Interviewer: What chemical problem does this site pose?

Designer: The target, a response regulator from Agathobacter or possibly one domain of it, presents a helix and neighboring loops where acidic and basic side chains lie among hydrophobic ones. A binder has to cover the greasy parts without stranding a charge. Every structure and outcome here is a prediction, and none rests on a binding measurement.

Interviewer: The target sequence is: MRVLNIEDDTFKHNDICKALSGCGIKDIEWSNNLADGWKQIKNSIDSNNPYDLIITDMYYPDEPGGREEQSGDVLIDRVIKNKITIPVILCSSVNLKYPEIYGCVYYSRERNWEADMQKLVNSLVAG

The starting nanobody, numbered sequentially rather than by an antibody scheme, is: DVQLQASGGGSVQAGGSLRLSCVASQNPETLFSVGWYRQVPGSQRERVALIFRDVTAYAGSVEGRFTISRDNAKNSIYLQMNNLKPEDSAVYYCRAVGGSSYWGQGTQVTVSS

A model of the two together, with the target as the first chain:
Amino acid sequence: MRVLNIEDDTFKHNDICKALSGCGIKDIEWSNNLADGWKQIKNSIDSNNPYDLIITDMYYPDEPGGREEQSGDVLIDRVIKNKITIPVILCSSVNLKYPEIYGCVYYSRERNWEADMQKLVNSLVAG
Amino acid sequence: DVQLQASGGGSVQAGGSLRLSCVASQNPETLFSVGWYRQVPGSQRERVALIFRDVTAYAGSVEGRFTISRDNAKNSIYLQMNNLKPEDSAVYYCRAVGGSSYWGQGTQVTVSS
């Protein structure tokens, strides 16, 4: 299973990798901004080696080296608008539900968000 | 590209009301989401309210006092702000998402004690 995680916080990225490792997933690519993440998604499709899962935060820069912005909703809009069928999980402290994506995980260091993430991912592997 | 023009800011005493307006260059129904954000100098912009499809969402600090709405026939998005507090003083921006993020020019809201 080939995963792309779009996230600008190194500690959160590592936490997500640990949670996915618990599901037996080791092939995790990382992007820290919208422009590069979107380019990686398109390149994966164009090369006929698409990601099997996209995990995105809500808040990361639009461009490399930019200021943090609410960019995850732009990513989600692009995935939907371009009819990309790769499952998307929003993993964020922003508590919004998007019915067109595969799932949402409320990320907080004060709760067991790892269990929620692993449940969603295990359902993909089982299907 | 989506063009957005915000208006309706001003000065008001605490407990007062204001209504912000934002005119979009296209029907808001065609956009993924529309919303209002605010910024105090030296801070990041914070989400105040948004609409995506038929769902509205509010920041906890404004829930019950502010109401977001849209008029698709007028290409307009509104923020009705009631029971205003000094903490609501900020520059308010409208935002649209449709392939990209688009921002209006800000409108100043000032609430005095």

What does the first variant change?

Designer: R to K at position 95 and S to G at position 100, both in CDR3. The binder's R95 forms a salt bridge with target D73 and a hydrogen bond to the backbone of target Q70, while S100 grazes target V74 and R78. The pair is computed to be highly unfavorable, and no reliable pose emerges. Lysine may lack arginine's reach to both partners, though glycine could also loosen the loop.

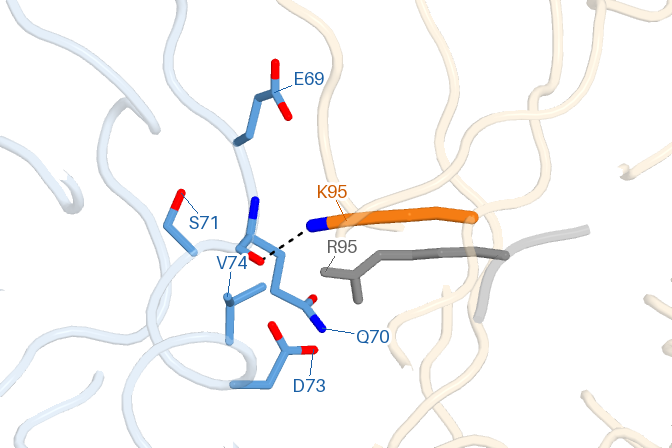
R to K at position 95 near target Q70 and D73, with the old side chain gray, the new one orange and target residues blue. Here and below, any dashes link polar atoms that lie close in one sampled model; some don't hold up in repeat predictions, and the text doesn't count them.

Interviewer: What about A to D at position 57?

Designer: This CDR2 alanine only brushes target L96. Predicted affinity is much higher, and the variant becomes the baseline, the design to beat. The aspartate packs against L96, while binder R53 and R95 settle against target E100 and Q70. A snugger overall fit may be responsible, since no contact explains a need for the charge.

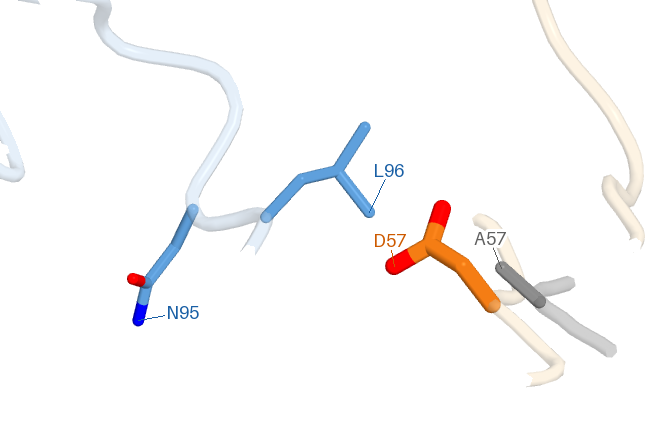
A to D at position 57, beside target N95 and L96.

Interviewer: And R to Q at position 95 with G to R at position 99?

Designer: Binder R95 holds target Q70 and D73, and the backbone of binder G99 hydrogen-bonds to target D77 and R78. This variant underperforms badly in silico, with no dependable placement. Glutamine cannot form the salt bridge, and arginine may crowd a close backbone approach.

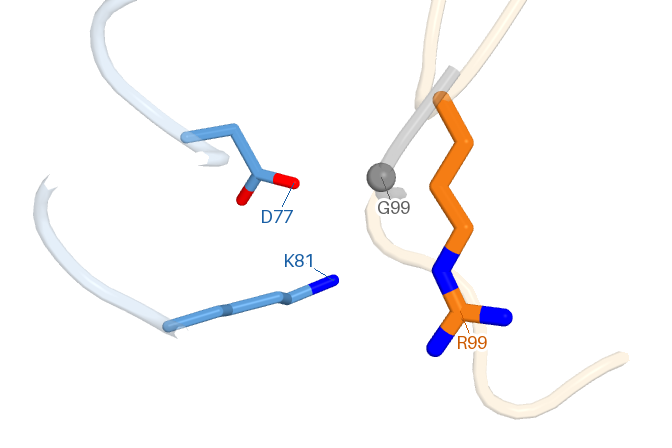
G to R at position 99, with target D77 and K81.

Interviewer: How does V to R at position 55 fare?

Designer: The valine, in CDR2, has no lasting contact with the target. The mutation is predicted to weaken binding. Arginine reaches target P99 but finds no charged partner, so it may not repay the cost of confining a long, flexible side chain.

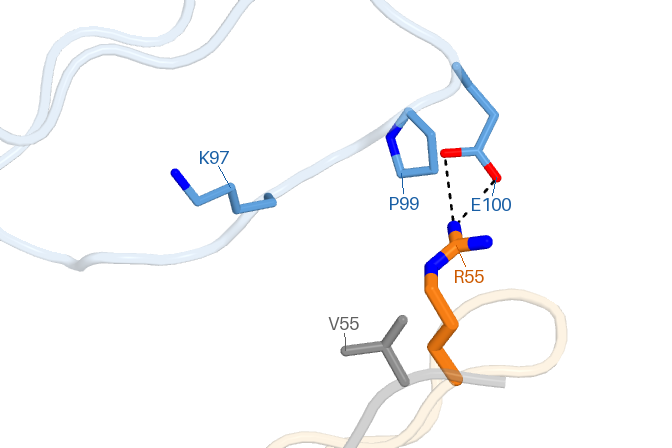
V to R at position 55, near target K97, P99 and E100.

Interviewer: Next is T to S at position 30 with G to Y at position 98.

Designer: Binder T30, in CDR1, makes no steady contact, and G98, in CDR3, skims target D77 and K81. The modelled interface improves, and both mutations join the baseline. S30 stays uninvolved, while the new tyrosine lies against K81. An aromatic ring suits lysine's long hydrocarbon stem, making it the likelier contributor, though neither mutation is tested alone.

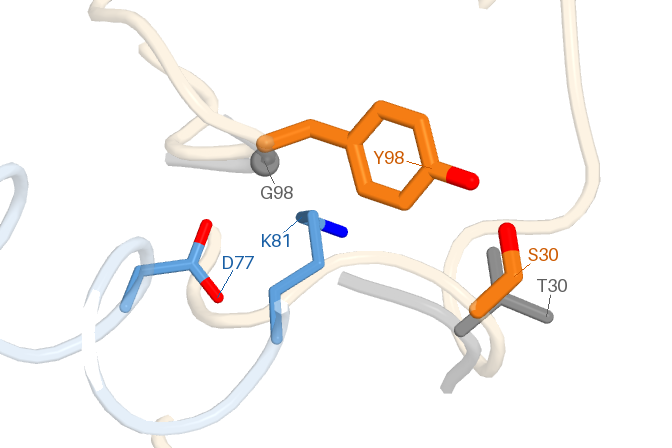
G to Y at position 98 and T to S at position 30, with target D77 and K81.

Interviewer: What of D to V at position 57 with Y to R at position 98?

Designer: Those binder residues rest on target L96 and K81, respectively. Predicted affinity is far lower. Valine still packs against L96, but arginine brings a positive charge close to K81. Repulsion is a plausible cause, although losing the aspartate may also count.

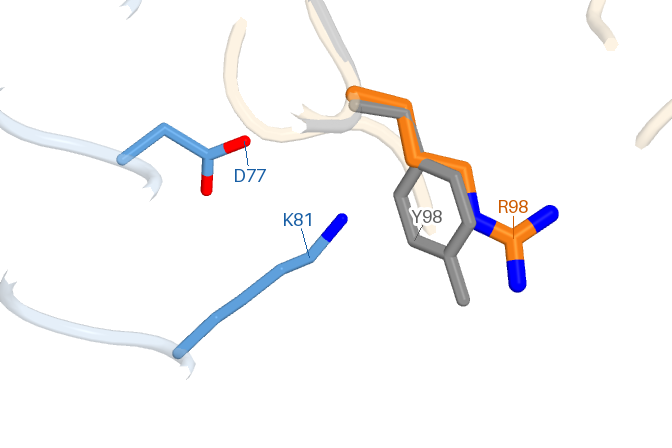
Y to R at position 98, near target D77 and K81.

Interviewer: Then F to P at position 32 with R to D at position 53?

Designer: F32, in the binder's CDR1, lies across target D73, D77 and Y98, and R53, in CDR2, forms a salt bridge with target E100. The combination is computed to be very unfavorable, leaving the pose uncertain. Proline removes a broad packing surface and aspartate would face another acid, so either could be responsible.

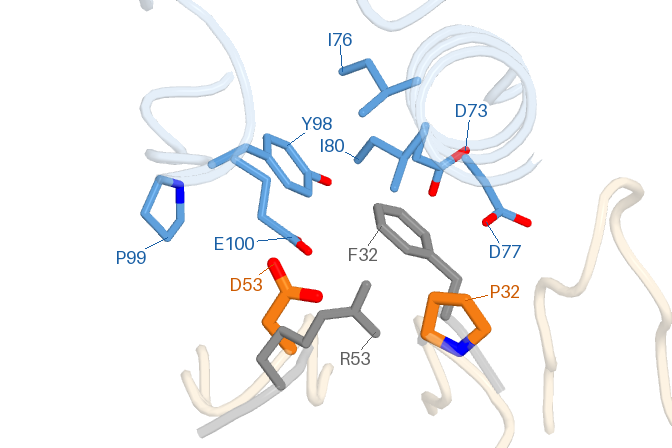
F to P at position 32 and R to D at position 53, overlaid on the earlier pose near target D73, D77, Y98 and E100.

Interviewer: How about F to M at position 52 with S to W at position 101?

Designer: Binder F52 sits against target Y98 and P99, and S101 just reaches target V74. The modelled interface deteriorates sharply. Methionine contacts target L96 and Y98, tryptophan spreads over target D62, E69 and V74, and binder F32 picks up target I76. The contacts do not explain the loss, though covering two acids with a bulky ring could be costly.

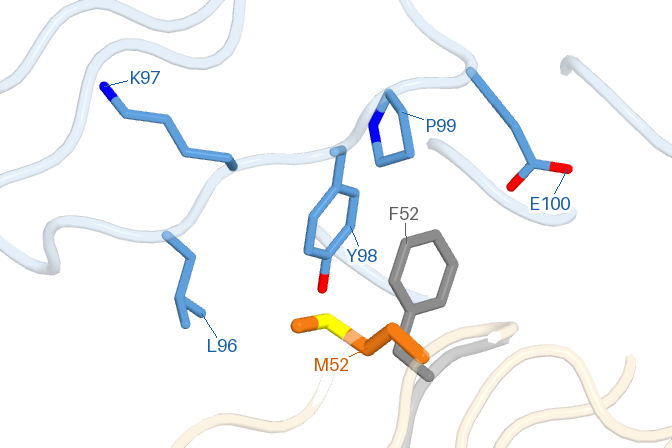
F to M at position 52, with target L96, Y98 and P99.

Interviewer: And tyrosines, S to Y at position 33 and F to Y at position 52?

Designer: Binder S33 lightly touches target D73, and F52 again starts on target Y98 and P99. Together the mutations are predicted to weaken binding greatly, and no convincing pose results. Both add bulk, which may not fit here.

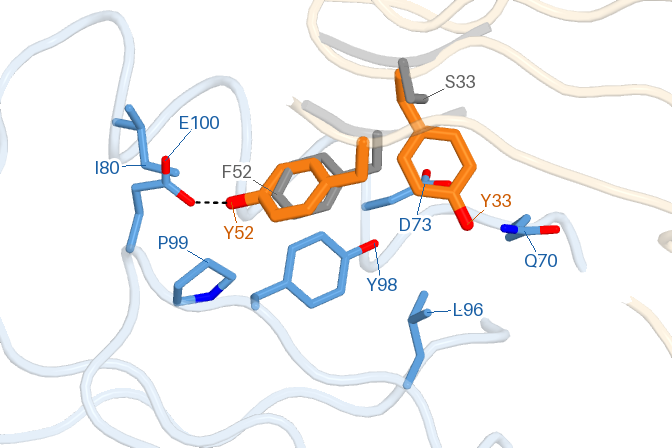
S to Y at position 33 and F to Y at position 52, near target D73, Y98 and P99.

Interviewer: What does V to R at position 55 do on the present baseline?

Designer: The valine still has no steady partner. The variant underperforms in silico, as it did before. Arginine again packs against target P99 without pairing its charge, so the mutations at binder positions 30 and 98 seem not to alter its situation.

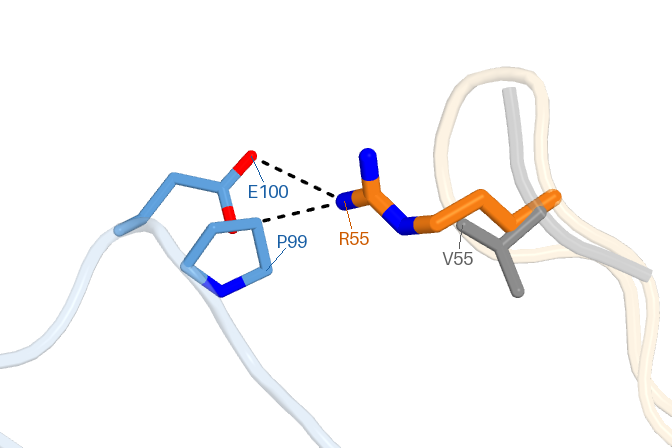
V to R at position 55, beside target P99 and E100.

Interviewer: Next, F to L at position 32 with L to G at position 50?

Designer: The binder's F32 covers target D73, D77 and Y98, while L50, in CDR2, grazes target L96. Predicted affinity is much lower. L32 keeps those partners and adds target I76, G50 loses touch, and binder S33 and F52 meet target D73, the serine through a hydrogen bond. The rearrangement may reflect lost support from the larger side chains.

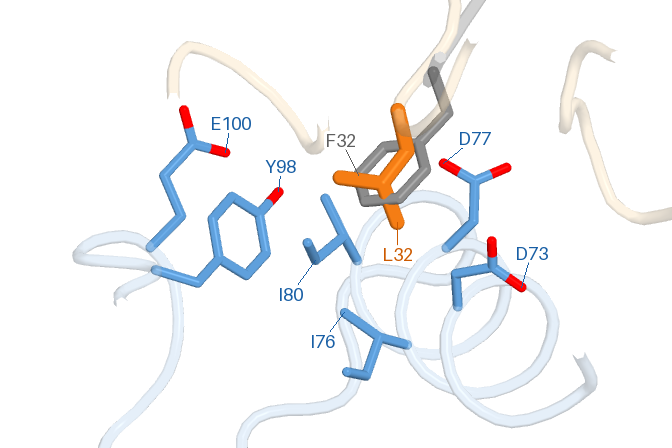
F to L at position 32, among target D73, I76, D77 and Y98.

Interviewer: And F to L at position 32 alone?

Designer: That replaces only the ring lying on target D73, D77 and Y98. It is computed to be strongly unfavorable by itself. Leucine touches all three plus target I76, so the loss is not one of partners. I infer that a flat aromatic face fits this patch better than a branched chain.

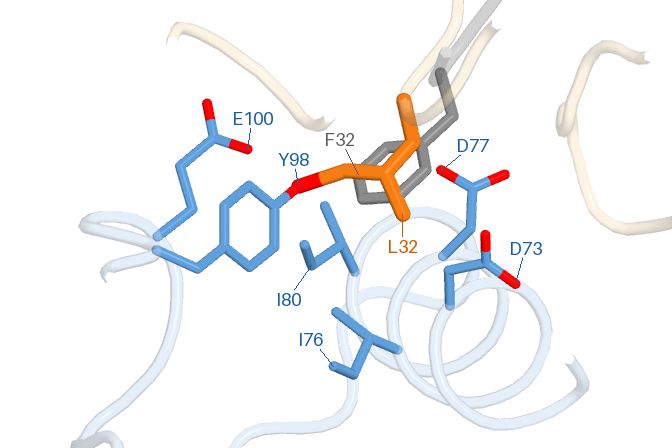
F to L at position 32, facing target D73, I76, D77 and Y98.

Interviewer: What happens with R to L at position 53?

Designer: The arginine pairs with target E100. Predicted affinity is lower. Leucine still packs against E100, and binder F32 gains target I76, but the salt bridge is gone. That suggests the charge matters beyond simply filling space.

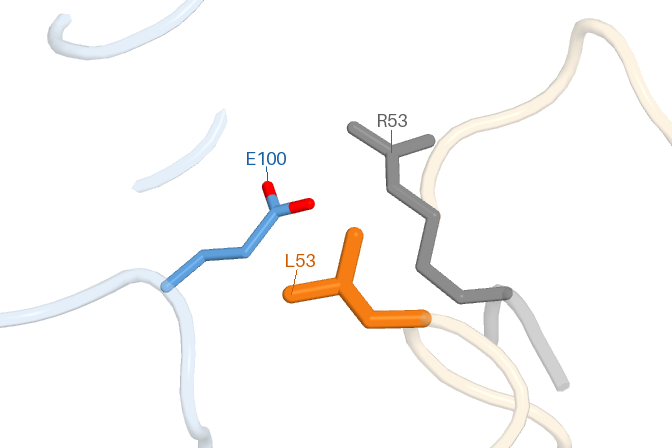
R to L at position 53, next to target E100.

Interviewer: And V to I at position 97?

Designer: This CDR3 valine nestles against D73, V74 and D77 on the target helix. The variant underperforms severely in silico and has no trustworthy pose. Isoleucine is just one carbon larger, so the space is probably very tight.

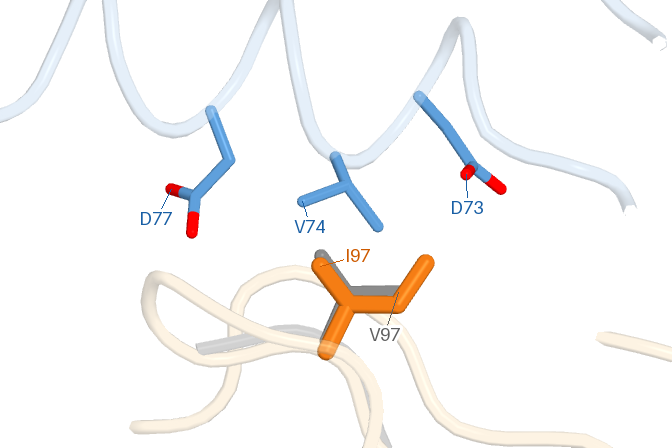
V to I at position 97, with target D73, V74 and D77.

Interviewer: What about R to K at position 95 with S to D at position 100?

Designer: Binder R95 engages target Q70 and D73, and S100 brushes target V74 and R78. The pair is predicted to weaken binding drastically, with no settled pose. Every variant replacing R95 has now gone this way, which implicates the arginine, although each carries a second mutation.

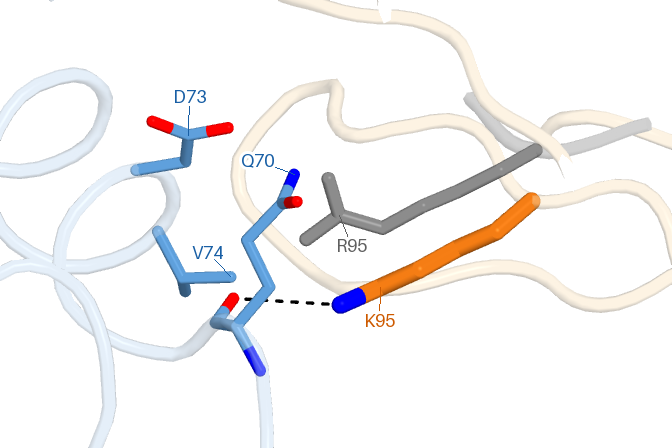
R to K at position 95, near target Q70, D73 and V74.

Interviewer: Then F to V at position 52 together with V to R at position 55?

Designer: Binder F52 packs against target Y98 and P99, and V55 has no regular contact. The modelled interface improves, making this the baseline. V52 keeps target Y98. R55 packs against P99 and now also hydrogen-bonds to the backbone of target K97 and forms a salt bridge with target E100. Since that arginine is unfavorable alone, removing the ring may give it room to reach these partners. The valine is never tested separately.

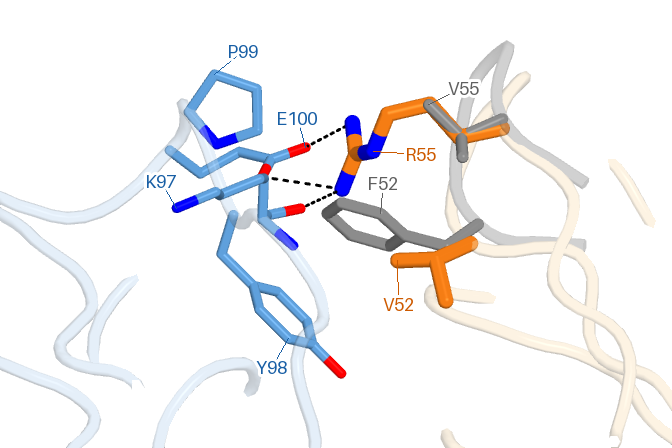
F to V at position 52 and V to R at position 55, along target K97, Y98, P99 and E100.

Interviewer: How about V to I at position 52 with D to S at position 57?

Designer: These binder residues lie against target Y98 and L96, respectively. Predicted affinity is essentially unchanged, so the baseline stays. Isoleucine keeps the Y98 contact, while serine only skims L96. Both positions may have some latitude, or the effects may cancel.

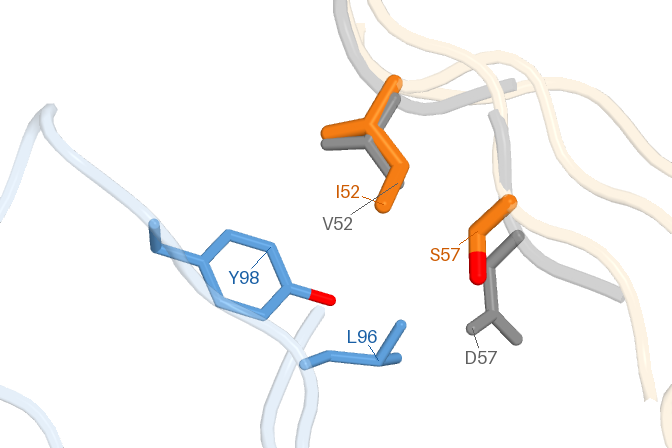
V to I at position 52 and D to S at position 57, with target L96 and Y98.

Interviewer: And F to I at position 32 with S to E at position 33?

Designer: Binder F32 now spans target D73, I76, D77, I80 and Y98, while S33 has no consistent contact. The result is computed to be highly unfavorable, and the placement is unresolved. The ring is lost again, and glutamate may be repelled by target D73.

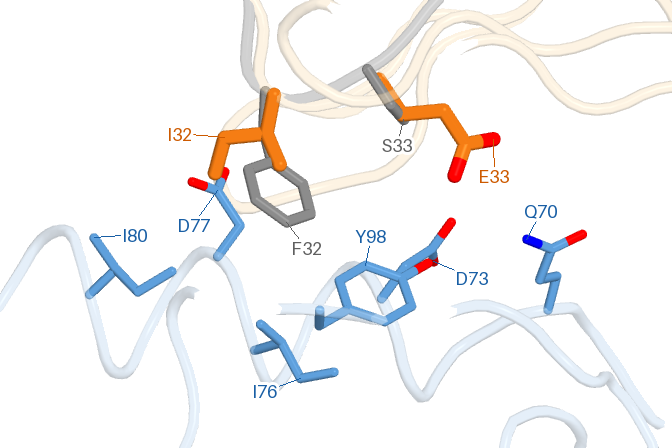
F to I at position 32 and S to E at position 33, overlaid on the earlier pose near target D73, I76, D77 and Y98.

Interviewer: What of V to E at position 97 with S to D at position 100?

Designer: Binder V97 fits against target D73, V74 and D77, and S100 grazes target V74 and R78. Predicted affinity is far lower, with no credible pose. Glutamate would probably be both too large and repelled between two aspartates, though the added acid at binder position 100 may contribute.

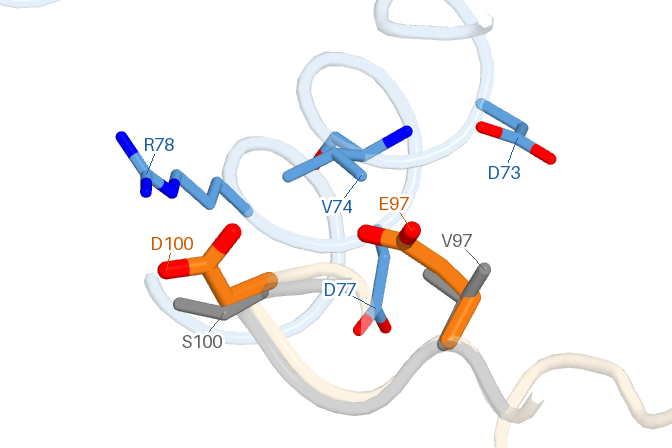
V to E at position 97 and S to D at position 100, overlaid on the earlier pose near target D73, V74, D77 and R78.

Interviewer: Which design is best overall?

Designer: The one combining T to S at position 30, F to V at 52, V to R at 55, A to D at 57 and G to Y at 98. It far outperforms the start in silico, and its interface is confidently modelled.

Its sequence is: DVQLQASGGGSVQAGGSLRLSCVASQNPESLFSVGWYRQVPGSQRERVALIVRDRTDYAGSVEGRFTISRDNAKNSIYLQMNNLKPEDSAVYYCRAVYGSSYWGQGTQVTVSS

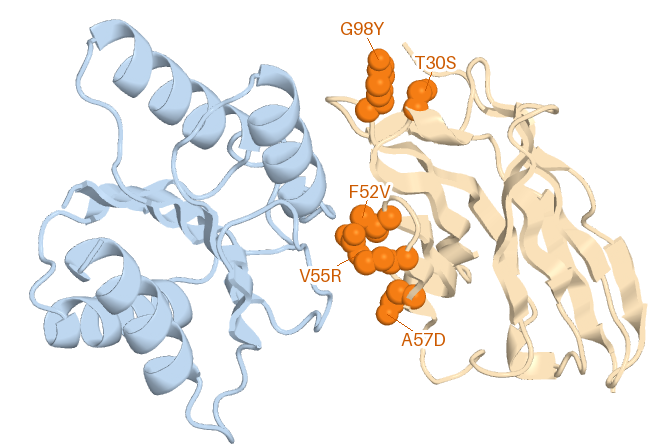
The final complex, with the target pale blue, the binder pale orange and the side chains that differ from the start as orange spheres.

Interviewer: So what does this target want from a binder?

Designer: Along the target helix, the predictions favor the binder's aromatic F32, compact V97 and backbone-bonding G99, with R95 bridging target D73 and Q70. Framework Y37 also hydrogen-bonds to Q70, though it is never varied. At the edge, they favor binder Y98 against target K81.

Along the target loop, they favor binder R53 paired with target E100, joined by R55 when position 52 is a smaller, branched residue. Aspartate at binder position 57 is preferred to alanine against target L96.

They disfavor losing the ring at binder position 32, enlarging 97 or removing the charge at 53. Less certainly, because those mutations come in pairs, they also disfavor replacing R95, adding bulk at 33 or 99, and placing like charges near target D73, K81 or E100.